# Mutating a minibinder against an AAA+ ATPase domain protein

An arginine in a loop is the landmark of this site, lying beside helices rich in aromatic and aliphatic side chains. The target is an AAA+ ATPase domain-containing protein from Sulfolobaceae, and its partner is a 72-residue minibinder. All structures and binding effects here are computed, and none has been measured.

Target sequence: MEYKHCKLSEFIFKNGNLVSLYGVAGSGKTAVALQVLEDITPSIYISTQGKSYEARVESMALINKNTFFVEANSADELVENIIRGIQLQPELLIVDSINTFYRLSRRAVDLIHPLIFLKEFSKYKKAIITWQMSMNNKVSGEKFMRYFSDDVIRVTKNYLIGNLRECKFKITERGVIGCLRNY

Starting binder: RERTLEVTRAPVEFEGKVYEGDLVEVNGEPSAIALFDDDGVIELDPSDPDFDELAEEIARRGVVVFRLRLYS

Predicted complex (target, then binder):
């Protein structure tokens, strides 16, 4: 039976422009975030996890000349890349993941600084922020995630879980299919 | 129109242990606290019962380690 499809981007941005995705490693956060590039461009994708995103971009065939991929290797580079990205006037800015350097530096400013620029950007354009969970199933920066984000969505193996709503999805070789409806 | 962000840092005691505490104030209002120790972080918001007391202590005894003014 073929499910009726609702775009992931429509689910993600239903409640606002600044949306946080959190989940354990391997849950599909990067795949879900990258799938939005099919719907919204020009875009900028900022990785704080080195080049780990490249294999997924290749497998999903997401070569998009309207998307700029950049890596940040420090808290300062993350803020710099966000500021430079905003100046290019994209329709979408993705940070994957924002809490990488905060955990290492143990300074609130290394999380709040990039968040405040993303919050200003989100007044007019869309932003996706991903958050890694610790082995204790906690998001480092969870209170800041809730404070700044317009919406917070948990990414699990097969579902995006928001407040009183969910989106079933399936990751394939070519990308993410969803939202799927149950009949 | 004008938005401010300040982060103030002080050592604080919480539940019998000393932490490095960061207080985040947005437009002069305490909005979040991060308490760092060797192993991790405890994060508080205004709904937490100890928030106001910790925020006042950090604001009074700490030093501002970050300040930003945003204009729109």
């Amino acid at each position: 039976m073929e499910y009726k499809h609702c775009k992931l981007s429509e689910f993600i941005f239903k409640n606002g422009n600044l949306v946080s995705l959190y989940g354990v490693a391997g849950s599909g956060k990067t795949a879900v975030a990258l799938q939005v590039l099919e719907d919204i461009t020009p875009s900028i994708y900022i990785s704080t996890q080195g080049k780990s995103y490249e294999a997924r971009v290749e497998s999903m065939a997401l070569i998009n000349k309207n998307t700029f991929f950049v890596e940040a290797n420090s808290a300062d580079e993350l803020v710099e890349n966000i500021i430079r990205g905003i100046q290019l006037q994209p329709e979408l800015l993705i940070v994957d993941s924002i809490n990488t350097f905060y955990r290492l530096s143990r300074r609130a400013v290394d999380l709040i600084h990039p968040l405040i620029f993303l919050k200003e950007f989100s007044k007019y354009k869309k932003a996706i922020i991903t958050w890694q969970m610790s082995m204790n199933n906690k998001v480092s920066g969870e209170k800041f995630m809730r404070y700044f984000s317009d919406d917070v969505i948990r990414v699990t193996k097969n579902y995006l879980i928001g407040n009183l709503r969910e989106c079933k999805f399936k990751i394939t070789e070519r990308g993410v299919i969803g939202c799927l409806r149950n009949y | 129109r004008e938005r401010t962000l300040e982060v103030t840092r002080a050592p604080v005691e919480f539940e019998g242990k000393v932490y490095e505490g960061d207080l985040v104030e947005v437009n002069g209002e305490p909005s979040a606290i991060a308490l760092f120790d060797d192993d991790g972080v405890i994060e508080l918001d205004p709904s937490d019962p100890d928030f106001d007391e910790l925020a006042e202590e950090i604001a009074r005894r700490g030093v501002v380690v970050f300040r930003l003014r945003l204009y729109s």

That arginine is the target's Arg106, which the binder meets with Arg9, Phe36 and Asp37. The binder's strands also lay hydrophobic side chains against the target's Ile112, Ile116, Phe144 and Tyr147. Every mutation is in the binder, and each variant is built from and compared with the running best, initially the starting design.

## Aspartate 48 to glutamate, phenylalanine 66 to tryptophan

How does this variant bind compared with the running best?

It is predicted to bind more weakly. In the running best, Asp48 reaches from a loop to form a salt bridge with target Lys143, while Phe66 on strand 5 rests against target Val109 and His113. Both mutations keep the chemistry but add size. The variant has no reliable pose, and neither mutation can be singled out.

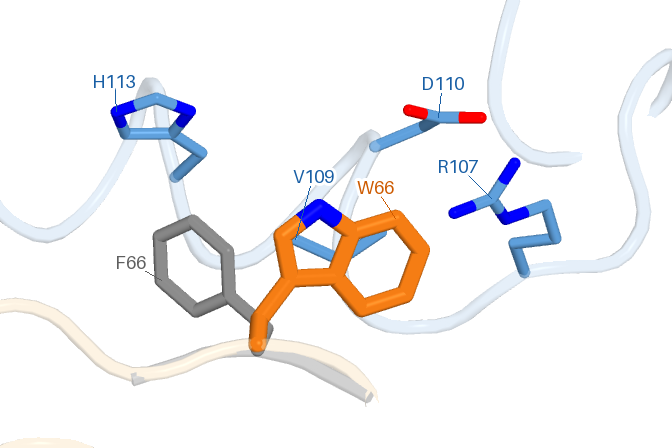
Phenylalanine 66 (gray) to tryptophan (orange), overlaid on the earlier pose, with target Arg107, Val109, Asp110 and His113 in blue. These views use one predicted model apiece and draw its polar contacts as dashes; some don't hold up in repeat predictions, and the text doesn't count them.

## Valine 26 to isoleucine, phenylalanine 36 to tryptophan

What verdict does this pair earn?

Unfavourable; predicted binding goes down. Val26 on strand 2 touches target Tyr147, and Phe36 on strand 3 sits against target Tyr102, Arg106 and Arg107. Either larger side chain might crowd its neighbours, but the modelled complex is too uncertain to tell.

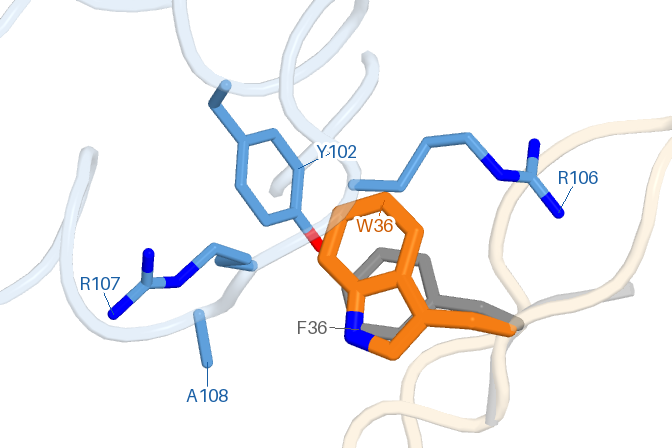
Phenylalanine 36 to tryptophan, overlaid on the earlier pose, beside target Tyr102, Arg106 and Arg107.

## Valine 41 to glutamate

Is this mutation tolerated without loss of affinity?

No, much of the predicted affinity is lost. Val41 on strand 4 only grazes target Tyr102, and the variant cannot be placed with confidence. So light a contact does not explain so large a drop.

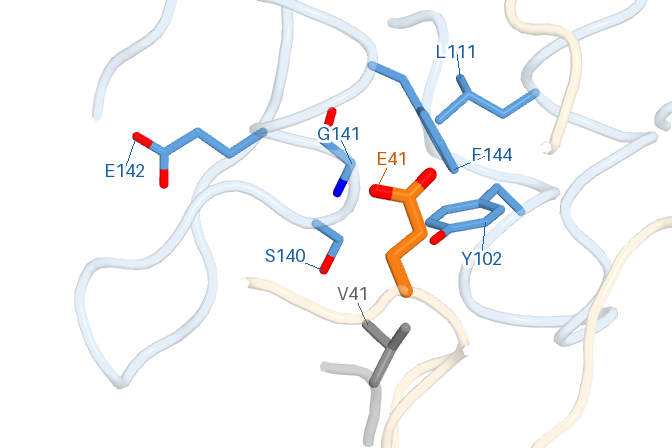
Valine 41 to glutamate, overlaid on the earlier pose, near target Tyr102, Ser140 and Gly141.

## Aspartate 37 to tryptophan, leucine 70 to lysine

Would someone ordering this variant expect better or worse binding?

Far worse, by the prediction, and no dependable pose emerges. In the running best, the loop backbone at Asp37 hydrogen-bonds to target Arg106, and Leu70 on strand 5 lies against target Ile116 and Glu120. Tryptophan might disturb the loop, or lysine might bring charge too near the isoleucine, but the effects cannot be separated.

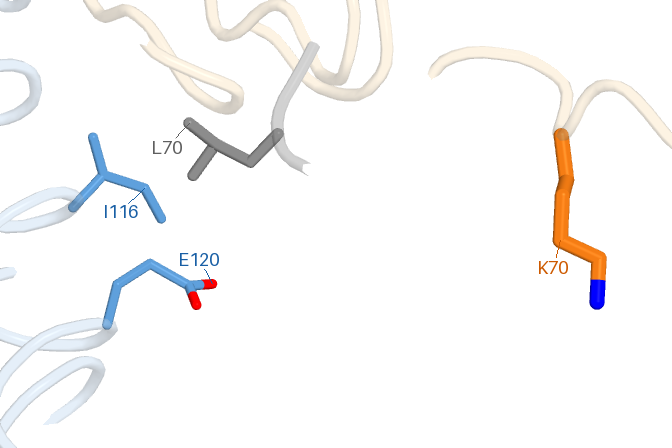
Leucine 70 to lysine, overlaid on the earlier pose, with target Ile116 and Glu120.

## Arginine 3 to threonine

How does binding compare with threonine at position 3?

The variant is predicted to bind far more tightly and becomes the running best. Arg3 on strand 1 forms a salt bridge with target Glu120 but also sits near the positive target Lys123. Thr3 hydrogen-bonds to the same glutamate and touches target Ile116, while binder Leu70 gains contact with target Phe117. The likely benefit is that a small neutral residue removes the repulsion and keeps a polar link.

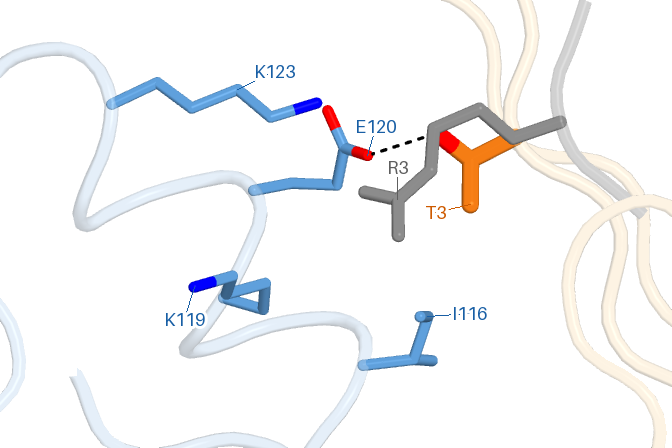
Arginine 3 to threonine, with target Ile116, Glu120 and Lys123.

## Threonine 3 to glutamate, phenylalanine 36 to tyrosine

What is the verdict on these two together?

Strongly unfavourable; computed binding falls, and the pose is unresolved. Glutamate would put a negative charge where Thr3 bonds to the negative target Glu120. Tyrosine adds a hydroxyl to the ring lying against target Tyr102, Arg106 and Arg107. Either could contribute.

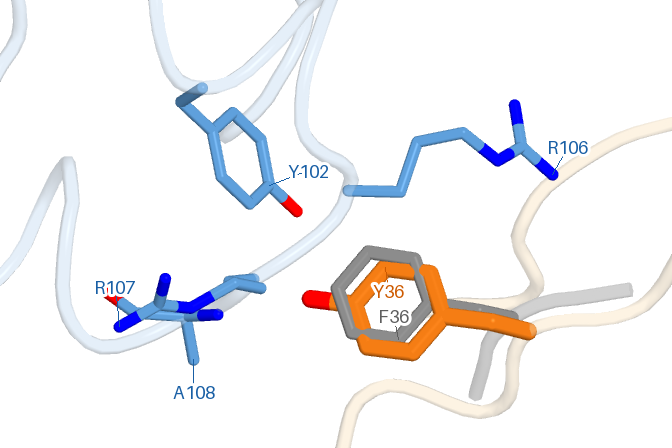
Phenylalanine 36 to tyrosine, with target Tyr102, Arg106, Arg107 and Ala108.

## Leucine 5 to valine, valine 41 to glutamate

Can the binder take both mutations without losing affinity?

Yes, predicted affinity even improves greatly, and both join Thr3 in the running best. Val5 on strand 1 keeps leucine's contacts with target Ile112 and Ile116. Glu41 trades a glancing touch on target Tyr102 for a hydrogen bond to target Ser140. Binder Val26 and Pro46 also gain contacts with target Phe148 and Tyr147, respectively.

The same glutamate fares badly alone in the starting design, so its value appears to depend on Thr3, Val5 or both. This variant cannot divide the credit between its two mutations.

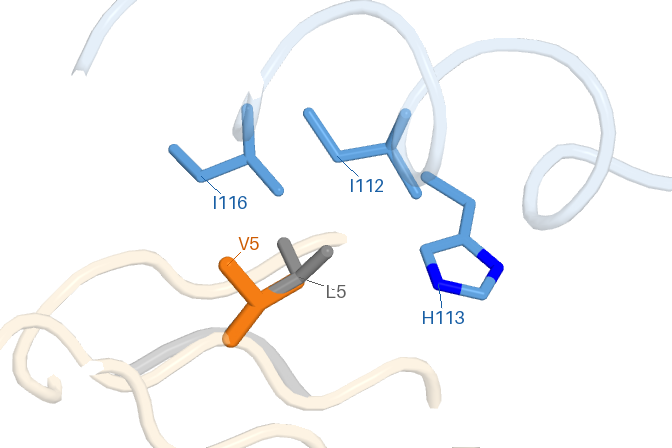
Leucine 5 to valine, with target Ile112, His113 and Ile116.

## Aspartate 22 to serine, glycine 40 to tryptophan

If this variant is up for ordering, does it look better or worse?

Much worse; predicted binding drops, with no trustworthy pose. Asp22 on strand 2 touches target Ala108 and hydrogen-bonds to its backbone, while the backbone of Gly40 bonds to target Arg106. Serine may be too short for the first bond, or the loop may need glycine's flexibility for the second.

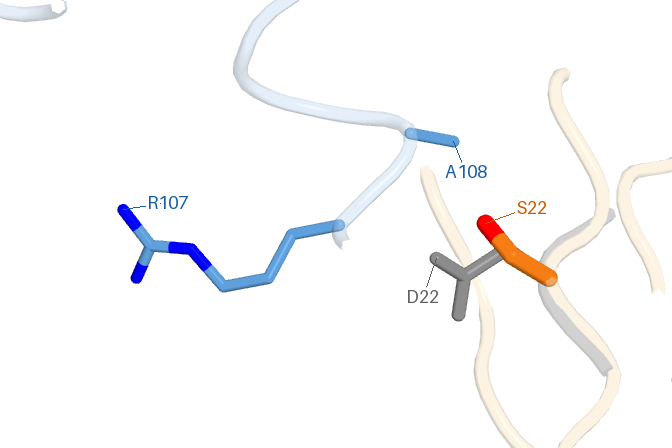
Aspartate 22 to serine, overlaid on the earlier pose, with target Arg107 and Ala108.

## Glutamate 41 to methionine

How does the methionine variant compare with the running best?

It is modelled as binding far more weakly. Met41 leans on target Tyr102 and gives up the hydrogen bond to target Ser140. Binder Ser31 and Phe66 gain contacts, but Thr3 loses its bond to target Glu120, and Glu43 and Pro46 lose touch with target Phe144 and Tyr147. In this background, the polar link seems more valuable than added hydrophobic contact.

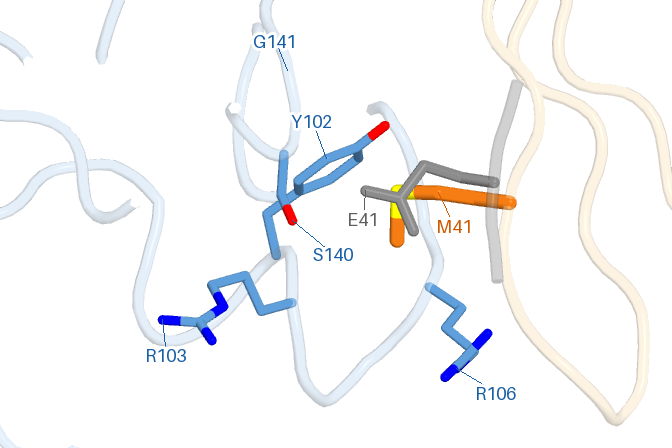
Glutamate 41 to methionine, with target Tyr102, Arg106 and Ser140.

## Valine 5 to tryptophan

What verdict fits tryptophan at position 5?

Neutral; predicted binding is about flat, and Val5 stays. Valine touches target Ile112 and Ile116, whereas tryptophan leaves the first and extends to target Tyr147 and Phe148. Binder Asp38 and Leu68 add contacts, but Thr3 loses its hold and Val26 parts from target Phe148. The gains and losses plausibly cancel.

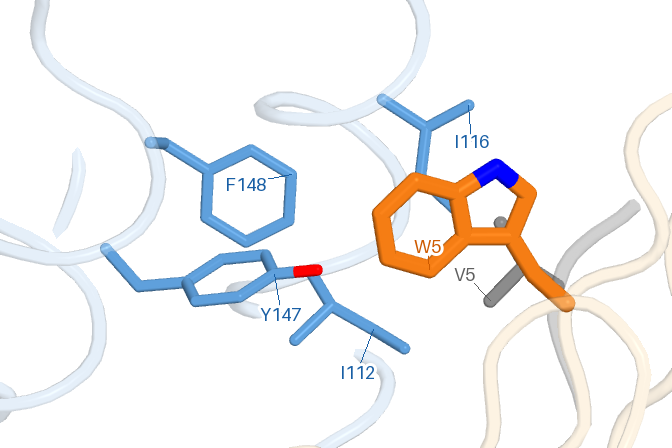
Valine 5 to tryptophan, with target Ile112, Ile116, Tyr147 and Phe148.

## Isoleucine 33 to alanine

Is alanine tolerated here without loss of affinity?

No, computed affinity is lost. Neither residue at this strand 3 position makes lasting contact with the target, yet binder Thr3, Val26 and Pro46 lose their packing against target Ile116, Phe148 and Tyr147. Isoleucine favours strands and may support the fold that positions those residues.

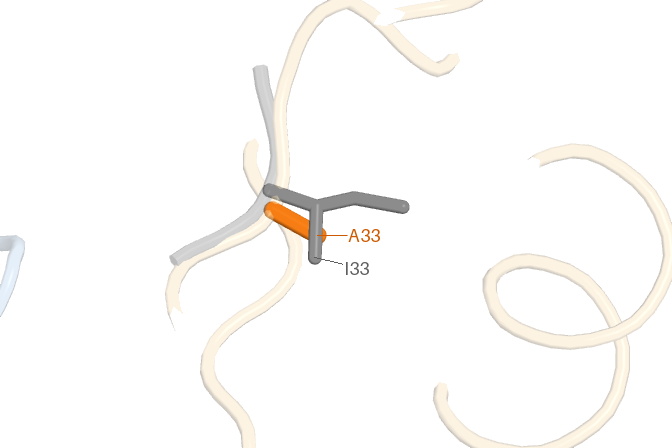
Isoleucine 33 to alanine, with no target residue near enough to draw.

## Serine 31 to arginine, glutamate 43 to proline

Before ordering this pair, should one expect better or worse binding?

Far worse; predicted binding drops and the placement becomes uncertain. Ser31 on strand 3 touches target Tyr147, where arginine may not fit. Glu43 on strand 4 hydrogen-bonds to target Tyr102 and the backbone of target Gly141 and Glu142. Proline lacks that carboxylate and tends to disrupt strands, although its share of the loss is unknown.

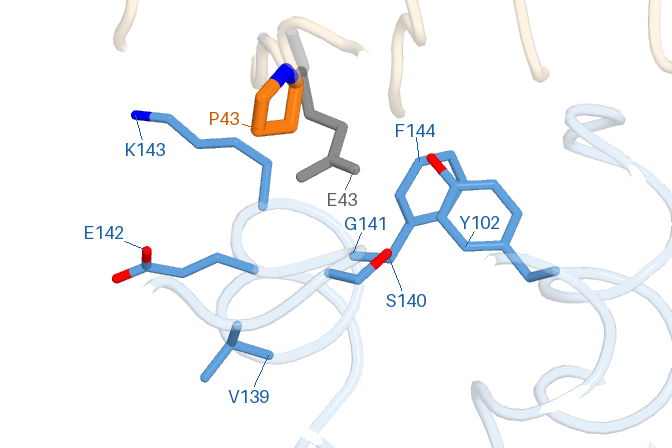
Glutamate 43 to proline, overlaid on the earlier pose, with target Tyr102, Gly141, Glu142 and Lys143.

## Phenylalanine 36 to valine

How does the binder fare with valine at position 36?

It is predicted to bind much more weakly. The ring's contacts with target Tyr102, Arg106 and Arg107 vanish, and valine makes no stable replacements. The binder shifts, losing Thr3's contacts and Arg9's bond to the backbone of target Arg106. This suggests that Phe36 anchors the wider interface.

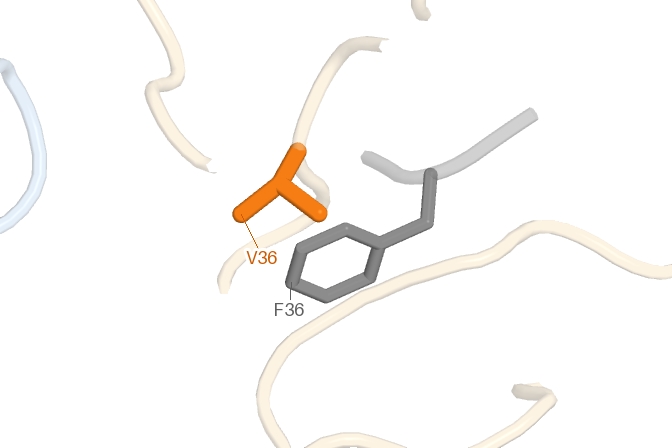
Phenylalanine 36 to valine, with the old binder overlaid on the new pose and no target residue near enough to draw.

## Valine 5 to isoleucine, leucine 68 to phenylalanine

What verdict do these mutations receive?

Very unfavourable; modelled binding goes far down. Ile5 keeps target Ile116 but loses Ile112. On strand 5, Phe68 retains leucine's contact with target Phe117 and adds Ile116, so crowding there is possible. Thr3's contacts and Val26's contact with target Phe148 disappear, but they also do with tryptophan at position 5, so those losses alone do not explain the drop.

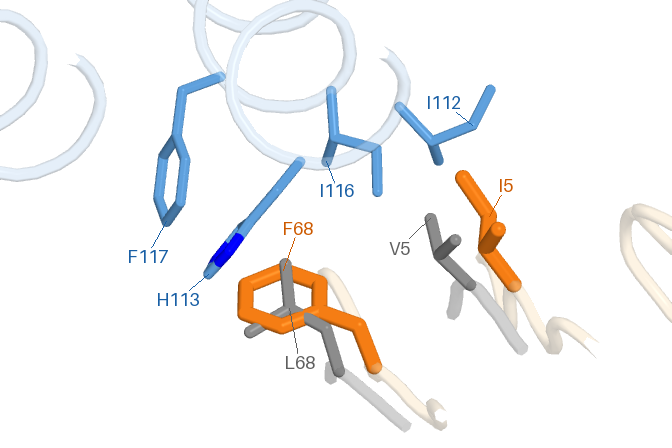
Leucine 68 to phenylalanine and valine 5 to isoleucine, with target Ile112, Ile116 and Phe117.

## Phenylalanine 36 to tyrosine

Is this mutation tolerated on its own?

No, predicted affinity falls steeply. Tyr36 keeps the ring's packing partners and adds hydrogen bonds to target Tyr102 and the backbone of target Ala108, so the contacts do not account for the result. Perhaps stripping water from the hydroxyl costs more than those bonds repay.

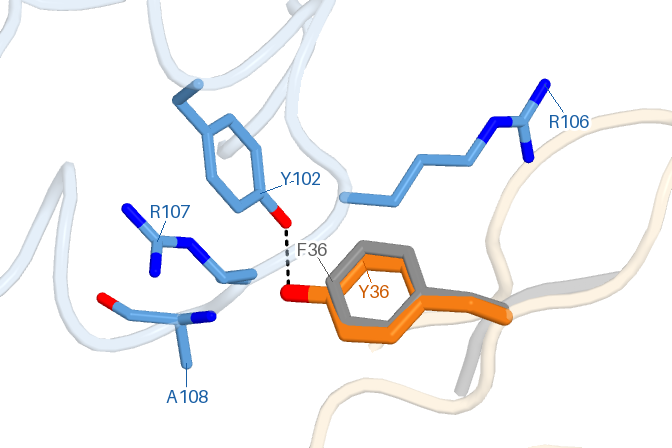
Phenylalanine 36 to tyrosine, beside target Tyr102, Arg106, Arg107 and Ala108.

## Phenylalanine 66 to tryptophan

Ordered as a single mutation, would this bind better or worse?

Neither; predicted binding is about the same, and Phe66 stays. Both rings rest against target Val109 and His113, though binder Val5 loses touch with target Ile112. This points toward aspartate 48 to glutamate as the trouble in the first variant, but the backgrounds differ, so that remains an inference.

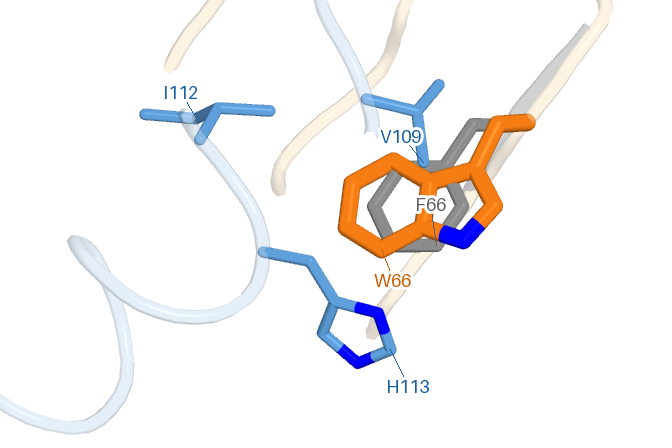
Phenylalanine 66 to tryptophan, with target Val109, Ile112 and His113.

## What the target wants from a binder

The best design overall carries arginine 3 to threonine, leucine 5 to valine and valine 41 to glutamate, and is predicted to bind far better than the start.

Final binder: RETTVEVTRAPVEFEGKVYEGDLVEVNGEPSAIALFDDDGEIELDPSDPDFDELAEEIARRGVVVFRLRLYS

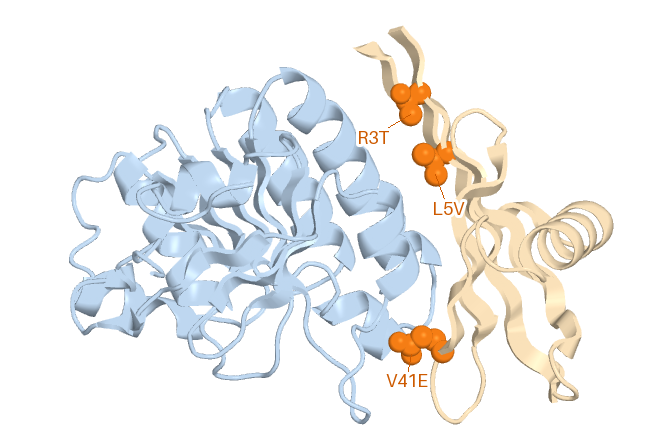
The final complex, with the target pale blue, the binder pale orange and side chains that differ from the start as orange spheres.

The predictions favor phenylalanine at binder position 36, against the target's Tyr102 and Arg106 loop, where both valine and tyrosine are costly. They favor hydrophobic side chains along the target's helices, supplied by binder positions 5, 24, 26, 32, 34, 66, 68 and 70. Positions 5 and 66 accept tryptophan but gain nothing from it.

Among polar contacts, they favor a small neutral hydrogen-bonding residue at position 3, facing the opposite charges of target Glu120 and Lys123. With Thr3 and Val5 present, they favor glutamate at 41 for target Ser140. Binder Asp22, Asp37, Gly40, Glu43 and Asp48 look worth keeping, though each is changed only as part of a pair. The predictions argue against charge at position 3, against trimming Ile33, and against assuming that extra bulk or extra hydrogen bonds mean tighter binding.